An arginine on one of the target's helices stands over the edge of a β-sheet, where its long side chain offers both a surface for packing and a tip for hydrogen bonds. The target is a nuclease-related domain-containing protein from an unclassified Peribacillus, possibly a single domain of it, and the binder is a 74-residue minibinder. All structures and binding effects described here are computed, and none is measured.

Target sequence: MIIKECEIPLKVHMIEALMRRLPPDHARQPILNLDIKKIKAGYSGEYRVLSTLNALPEKEYLLFHDLRLIGLPFPFQMDILILTSYFLLIIEVKNMAGEIYFDNTFNQLIRTNTDGKTEAFDDPILQVNRQRQQLLEWLKSKKSSTFQ

Starting binder: MDLYLLAIPLNGNDNGNGKFNRPIYLSDDDDDDDDDGRRYRRRSSSSSSSSRRLRRLLRRLLRYIRRPRRALSS

The binder's first strand pairs with the target's sheet, with backbone hydrogen bonds running from binder D2, Y4, L6, I8 and L10 to target K94, E92, I90, L88 and Y86, respectively. Binder L6 and I8 also rest against that arginine, R132. A binder helix covers a largely hydrophobic patch that includes target V49, L53, L56 and L89. Each mutant is built on the template, meaning the best design so far, and all edits are to the binder.

Consider L5I, R39T and R69L, which together are predicted to worsen binding. On the strand, I5 keeps the contact with target I91 and adds L89; on the helix, L69 adds target F87 to Y86. Loop residue 39, already marginal, loses touch. Binder Y4 and Y64 also give up target F102 and L89, respectively, which may outweigh the added packing. The starting design remains the template.

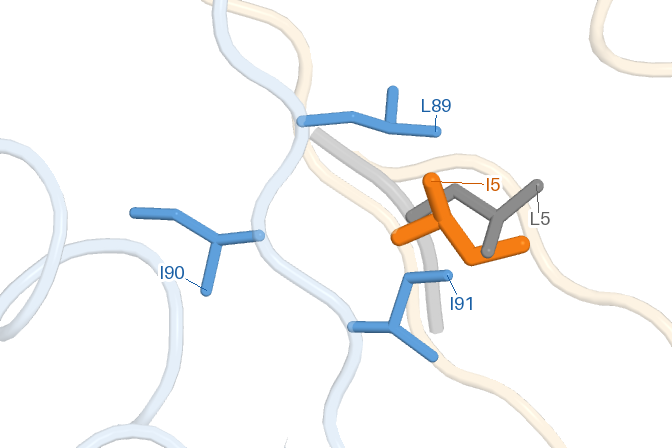
L5I beside target L89, I90 and I91, with the old side chain gray, the new one orange and target residues blue. In every panel, a dashed line is a polar contact in that particular model; some don't hold up in repeat predictions, and the text doesn't count them.

In comparison to the template, the mutant carrying M1F, Y4W and R42V shows a large loss of predicted affinity, and no reliable bound structure emerges. In the template, M1 lies on target G45, V49 and V93, Y4 sits among target K94, F102, P124 and I125, and R42 only grazes the target. Larger rings may crowd the first two sites.

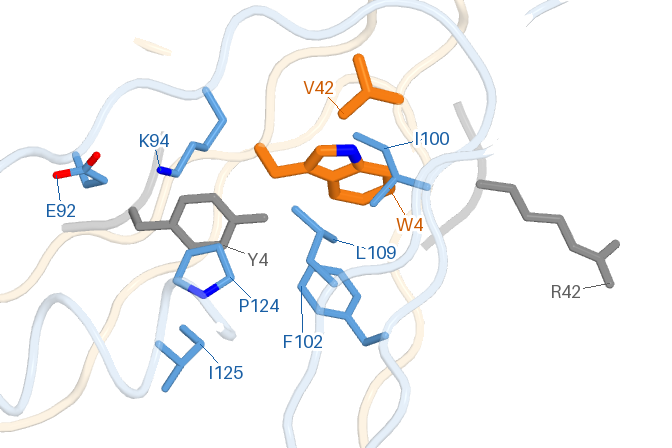
Y4W and R42V overlaid on the template's pose, near target K94, I100, F102 and P124.

The combination of M1K, Y4F, L10A and R39Y has the predicted consequence of weakened binding. The binder adopts a different pose: the backbone of residue 4 pairs with target K94 instead of E92, and that of residue 10 with L88 instead of Y86. K1 leaves the methionine's hydrophobic site, A10 loses the leucine's packing, and Y39 makes no lasting contact. Removing nonpolar anchors from both ends plausibly lets the strand slide.

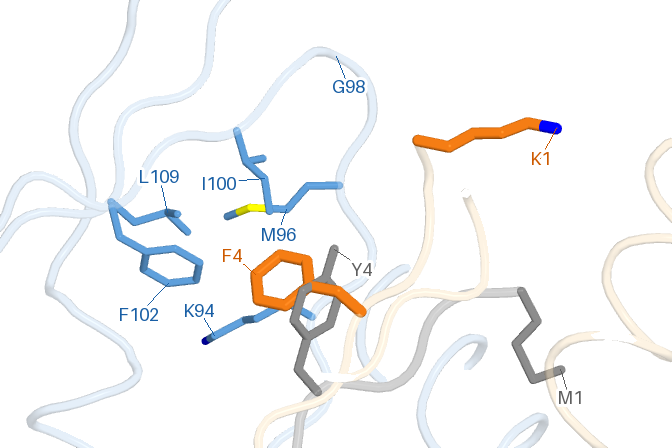
Y4F and M1K near target K94, M96, I100 and F102, with the template overlaid on the mutant's pose.

Modeling suggests that, with L3M, P23K and I65V, the binder loses much of its affinity, and its placement becomes uncertain. The template's L3 touches target V93, its loop residue P23 lies on target I125 and V128, and its helical I65 fits among target L56, Y61, I82 and L89. Valine may underfill that hollow, while lysine brings charge to a nonpolar surface.

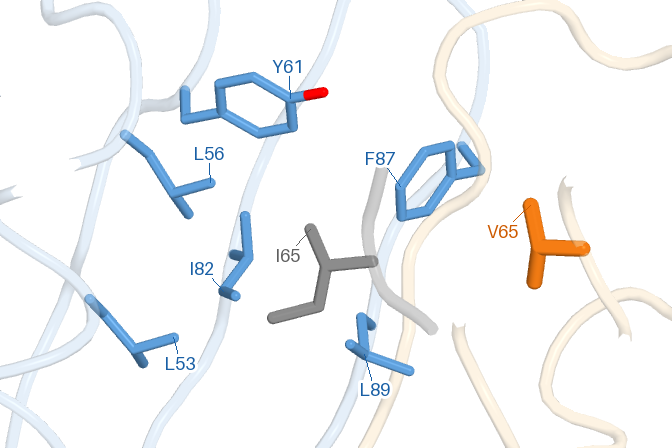
I65V overlaid on the template's pose, among target L56, Y61, I82 and L89.

The predicted effect of Y4F, L6N, R39Y and R69P on binding, judged against the template, is a reduction. F4 preserves the tyrosine's contacts, and Y39 stays peripheral. N6 gains a hydrogen bond to target R132 but stops packing against N129. P69 leaves target Y86, and binder L54, L58 and L61 each lose packing, suggesting that proline, which lacks a backbone NH, unsettles the helix.

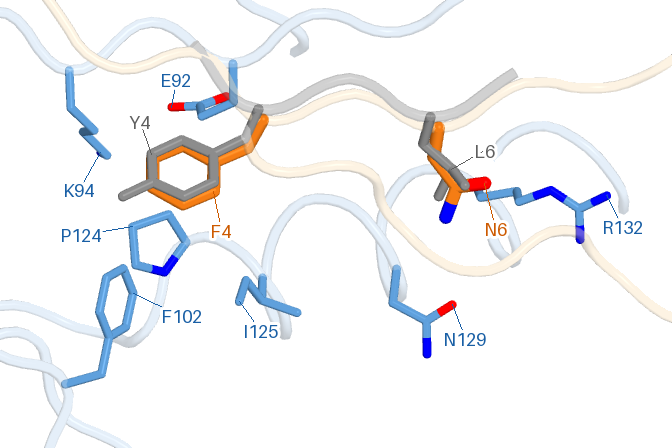
Y4F and L6N with target E92, F102, N129 and R132.

Consider L3F, R43E and L54K, which are expected to worsen binding sharply. The model cannot place this mutant dependably. Phenylalanine may be too bulky where L3 meets target V93, and lysine puts a like charge where L54 rests on target R48. The loop residue R43 hardly reaches the target, so the contacts say little about its charge reversal.

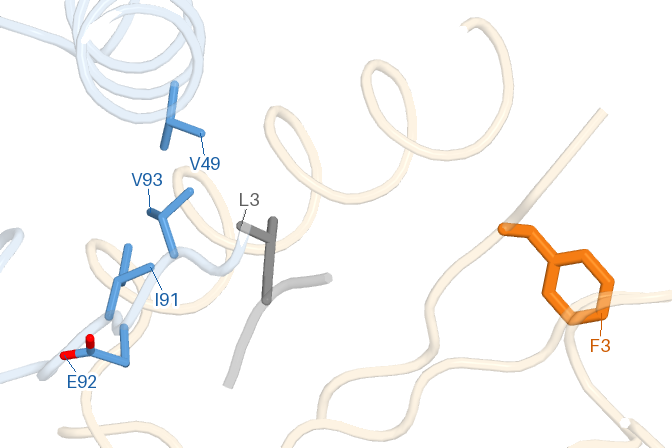
L3F overlaid on the template's pose, beside target V49, I91 and V93.

Relative to the template, the mutant with M1V, L5K, I65K and R66Q shows a steep drop in computed affinity and has no well-defined pose. M1V shortens the side chain on target V49 and V93, and R66Q alters a contact with target L56. The likelier cost lies in the lysines, which replace hydrophobic residues facing target I91 and the hollow around L89, where charge would be hard to bury.

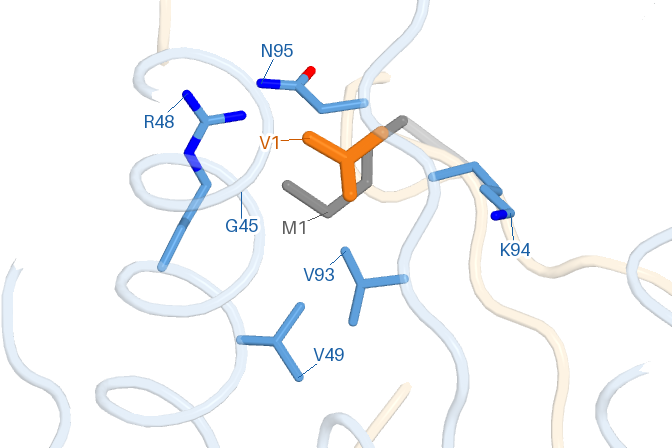
M1V near target G45, V49 and V93.

For I8E, L10F and L54Y, the modeled consequence is greatly weakened binding, without a trustworthy complex. The template's I8 packs against target L88, I90, R132 and L136. Glutamate could in principle pair with the arginine, but the other neighbors are hydrophobic and probably disfavor it. The new rings at 10 and 54, replacing leucines on target Y86–L88 and R48, may also contribute.

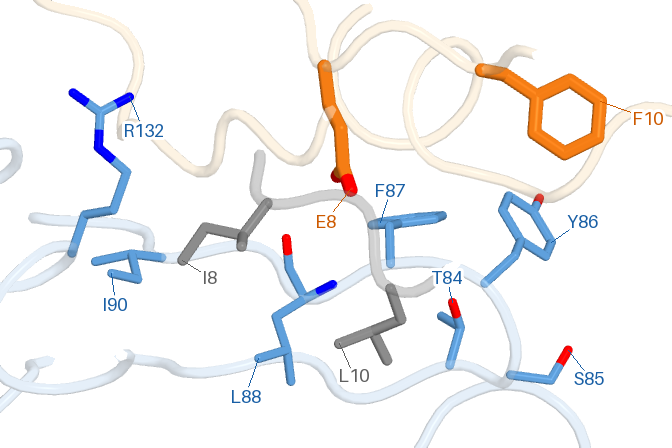
L10F and I8E overlaid on the template's pose, with target Y86, F87, L88 and R132.

Modeling indicates that, upon L6R, R39P, R41H and L54M, the binder loses affinity. R6 keeps its strand pairing and exchanges packing on target N129 for a hydrogen bond, but brings positive charge next to target R132. M54 only brushes target R48, loop residues 39 and 41 lose their faint contacts, and binder P23 leaves target V128. As with L6N, added hydrogen bonding does not appear to repay the lost packing.

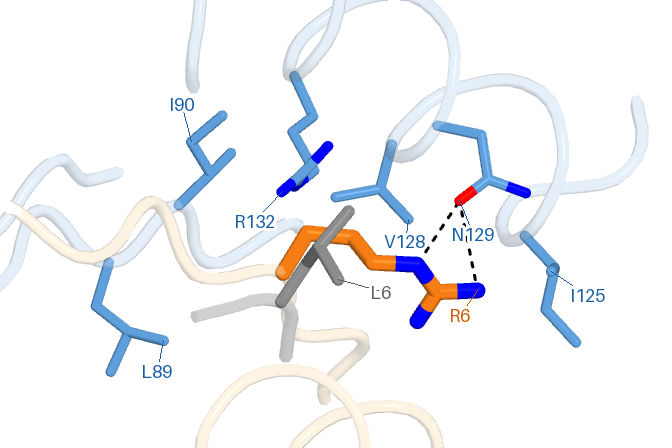
L6R beside target V128, N129 and R132.

The computed effect of Y4W, R38K and R39P on binding is a large reduction, with the pose left unresolved. Both arginines are loop residues that scarcely meet the target, whereas Y4 is enclosed by target K94, F102, P124 and I125. This repeats the earlier result with Y4W and suggests that tryptophan is too large there, although it is never tested alone.

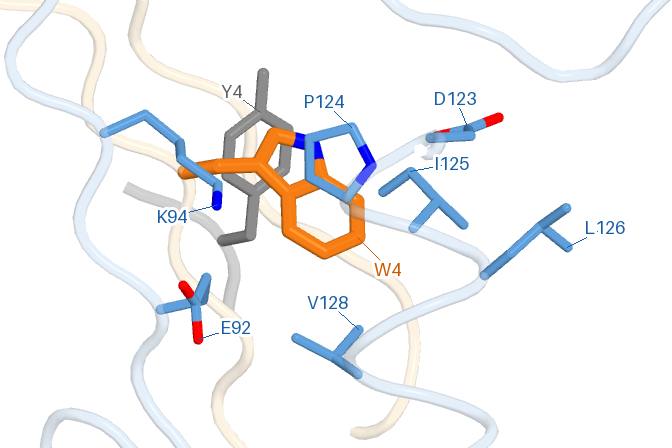
Y4W overlaid on the template's pose, near target E92, K94, P124 and I125.

Consider I8N, R42K and Y64P, which are predicted to impair binding severely. No convincing bound arrangement is found. Asparagine puts a polar group in the site formed by target L88, I90 and L136, while proline removes the ring lying on target L89 and may bend the binder's helix. Either seems more consequential than the conservative change at peripheral R42.

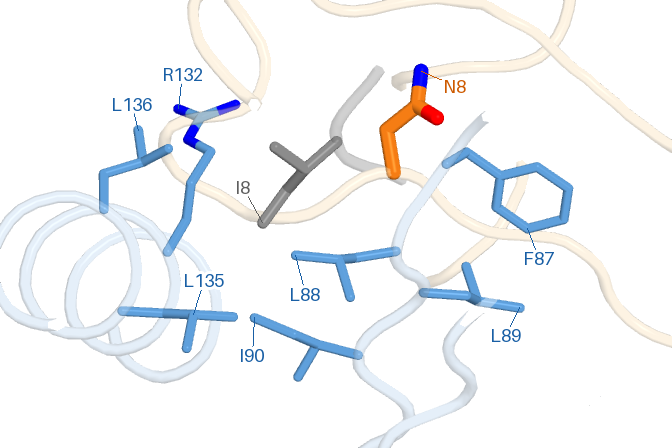
I8N overlaid on the template's pose, among target L88, I90, R132 and L136.

Compared with the template, the mutant bearing M1T, Y4K and L10S shows a large loss of modeled affinity. The strand slips, pairing residue 4 with target K94 and residue 10 with L88, and binder L6 loses its backbone bond to target I90. T1 hydrogen-bonds to target N95, K4 to the backbone of M96 and G98, and S10 to that of L88. These polar contacts seem a poor exchange for the original hydrophobic anchors.

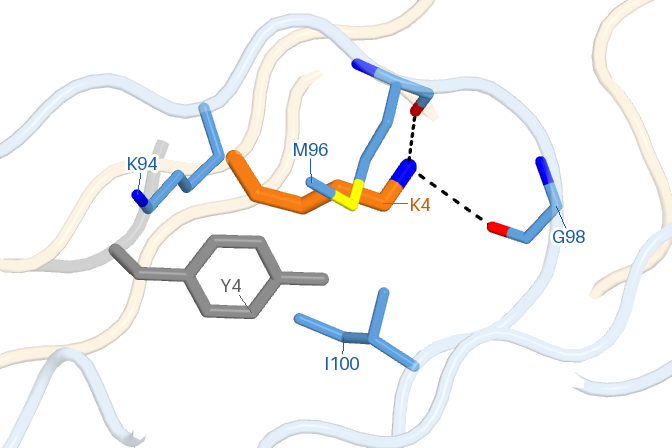
Y4K near target K94, M96, G98 and I100, with the template overlaid on the mutant's pose.

The expected consequence of Y4K, P9K and R41M is much weaker binding, and here the model settles on no pose. P9, at the end of the strand, and R41, in the loop, touch the target only lightly. The more evident problem is replacing the ring of Y4 with a positive charge beside target K94, though losing the proline could also change the strand's shape.

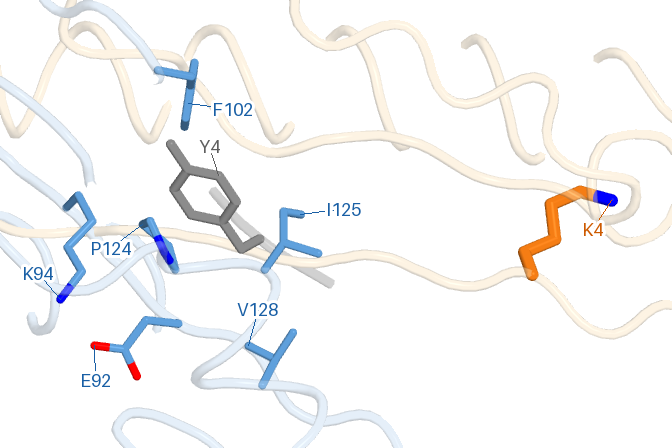
Y4K overlaid on the template's pose, with target K94, F102, P124 and I125.

Modeling suggests that, with L6M, R38Y and R69A, the binder gains affinity. M6 retains the backbone bond to target I90 and the packing on V128, N129 and R132, consistent with a flexible, uncharged chain suiting this partly polar surface. Y38 packs against target N104, which the arginine only skimmed, while A69 gives up target Y86. Binder N21 now both packs against and hydrogen-bonds to target R132. No edit can be credited alone, and all three pass into the new template.

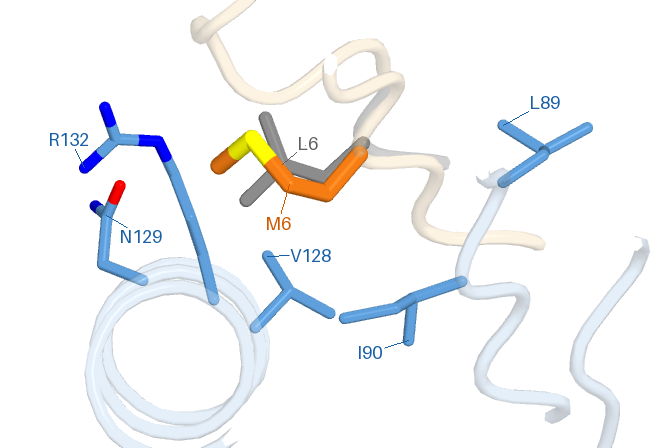
L6M beside target I90, V128, N129 and R132.

Judged against this template, the predicted effect of Y4E, L61H, L62H and I65V is a large reduction in binding, with no dependable placement. Glutamate removes the ring at position 4 and brings negative charge near target E92. The helix edits make the face that covers target L53, L56, L89 and I91 more polar or less bulky. Both the strand and the helix probably lose their fit.

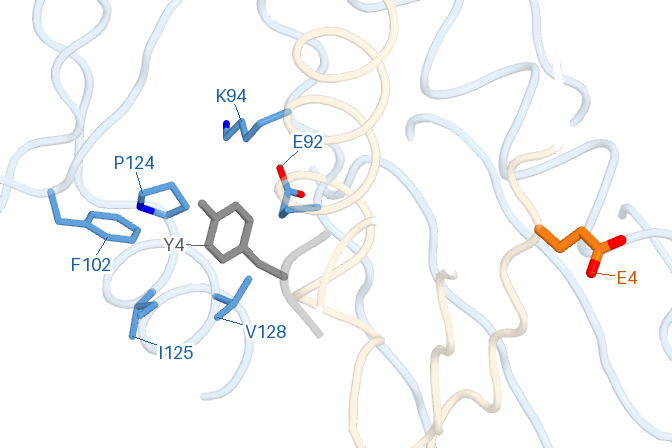
Y4E overlaid on the template's pose, near target E92, K94 and P124.

Consider R39P, Y64F, P68L and L72A, which are predicted to improve binding. L68 and A72, at positions previously without steady contact, pack against target F87 and Y86, respectively, and binder A69 and S73 join them. Replacing the proline at 68 plausibly regularizes the helix and lets its end lie on these rings. There are losses too: P39 is out of contact, F64 only grazes target L89, binder I65 leaves target I82, and binder Y40 and R41 lose packing on target F102 and a salt bridge to E99. All four edits are carried forward as the template.

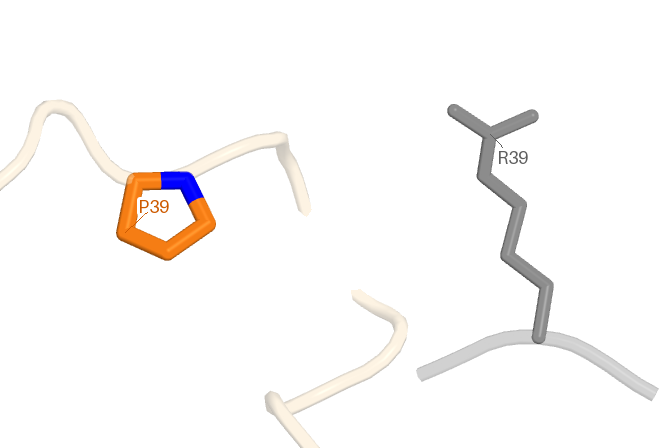
R39P, with the previous template overlaid on the mutant's pose and no target residue near enough to draw.

In comparison to the template, the mutant carrying Y4F, R41H and L54F shows essentially no change in predicted affinity. F4 keeps the tyrosine's contacts and adds target F102, suggesting that the hydroxyl is dispensable. H41 gains a hydrogen bond to target E99, and F54 packs against target R48 as binder L58 leaves it. Gains and losses may cancel, and the template is kept.

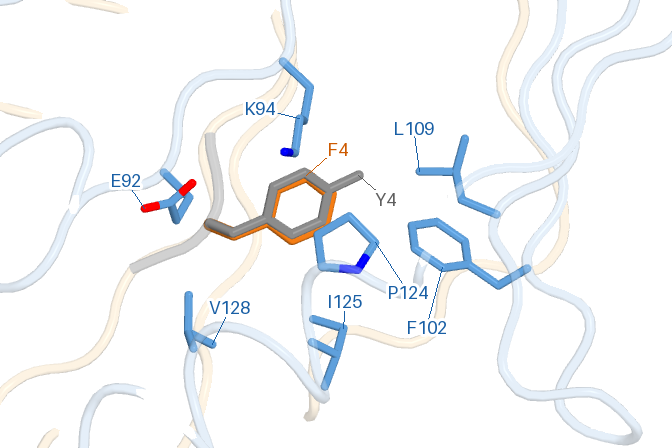
Y4F among target K94, F102, P124 and I125.

For D2N, P23H, R55T and L62H, the computed consequence is weakened binding. N2 maintains the backbone bond to target K94. H23 retains target I125 but loses N129, and T55 and binder L58 fall away from target R48. H62 keeps the leucine's neighbors, target T52, L53 and L56, and adds a hydrogen bond to the T52 backbone. Burying its polar ring may cost more than that bond returns.

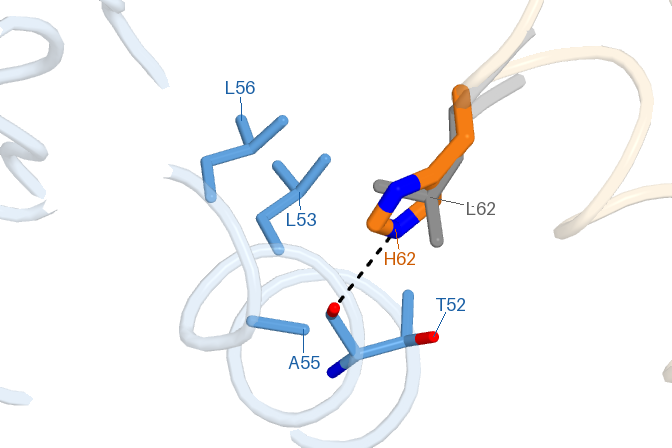
L62H beside target T52, L53 and L56.

Modeling indicates that, upon Y4R, L5F, L10M and F64K, the binder loses affinity. The strand again slides, with R4 pairing with target K94 and reaching the backbone of M96 and G98. F5 extends from target I91 to V49 and V93, and M10 moves to target L88, R132, L135 and L136. Binder M1 leaves its hydrophobic site, and K64 makes no steady contact. The new packing apparently does not offset the displaced anchors.

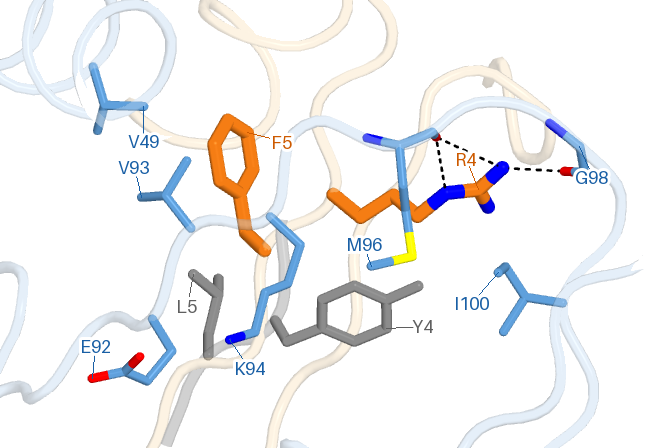
Y4R and L5F near target V49, V93, K94 and M96, with the template overlaid on the mutant's pose.

The best design overall carries L6M, R38Y, R39P, Y64F, P68L, R69A and L72A. It is predicted to bind better than the starting design, with a confidently modeled interface.

Final binder: MDLYLMAIPLNGNDNGNGKFNRPIYLSDDDDDDDDDGYPYRRRSSSSSSSSRRLRRLLRRLLRFIRRLARAASS

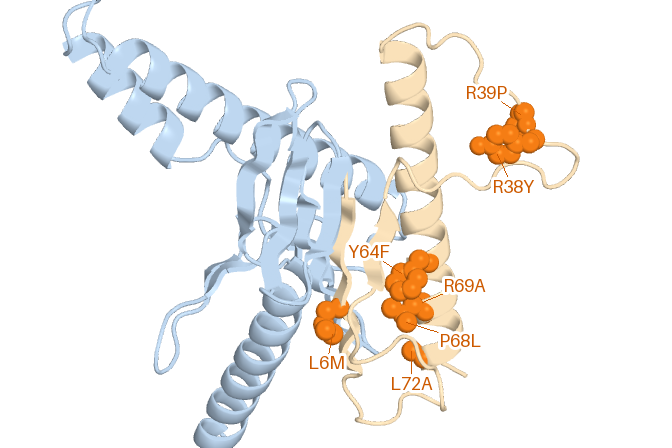
The final complex, with the target pale blue, the binder pale orange and side chains that differ from the start as orange spheres.

The predictions favor a binder that pairs a strand with target Y86–K94 and holds it in register with hydrophobic side chains. That means methionine at binder position 1, leucine at 3, 5 and 10, and isoleucine at 8. Position 4 suits tyrosine or phenylalanine, and position 6 suits methionine or leucine against target V128, N129 and R132, with N21 and P23 supporting it from the loop. On the helix, they favor aliphatic residues at 58, 61, 62 and 65 over the patch around target L53, L56 and L89, followed by leucine at 68 and small residues at 69 and 72 against target Y86 and F87.

Because every mutant combines edits, these preferences are inferences. They argue against tryptophan or charge at position 4, polar replacements at 1, 5, 6, 8 and 62, shrinking 10 or 65, and proline within the helix. Above all, the predictions disfavor trading hydrophobic packing for extra hydrogen bonds.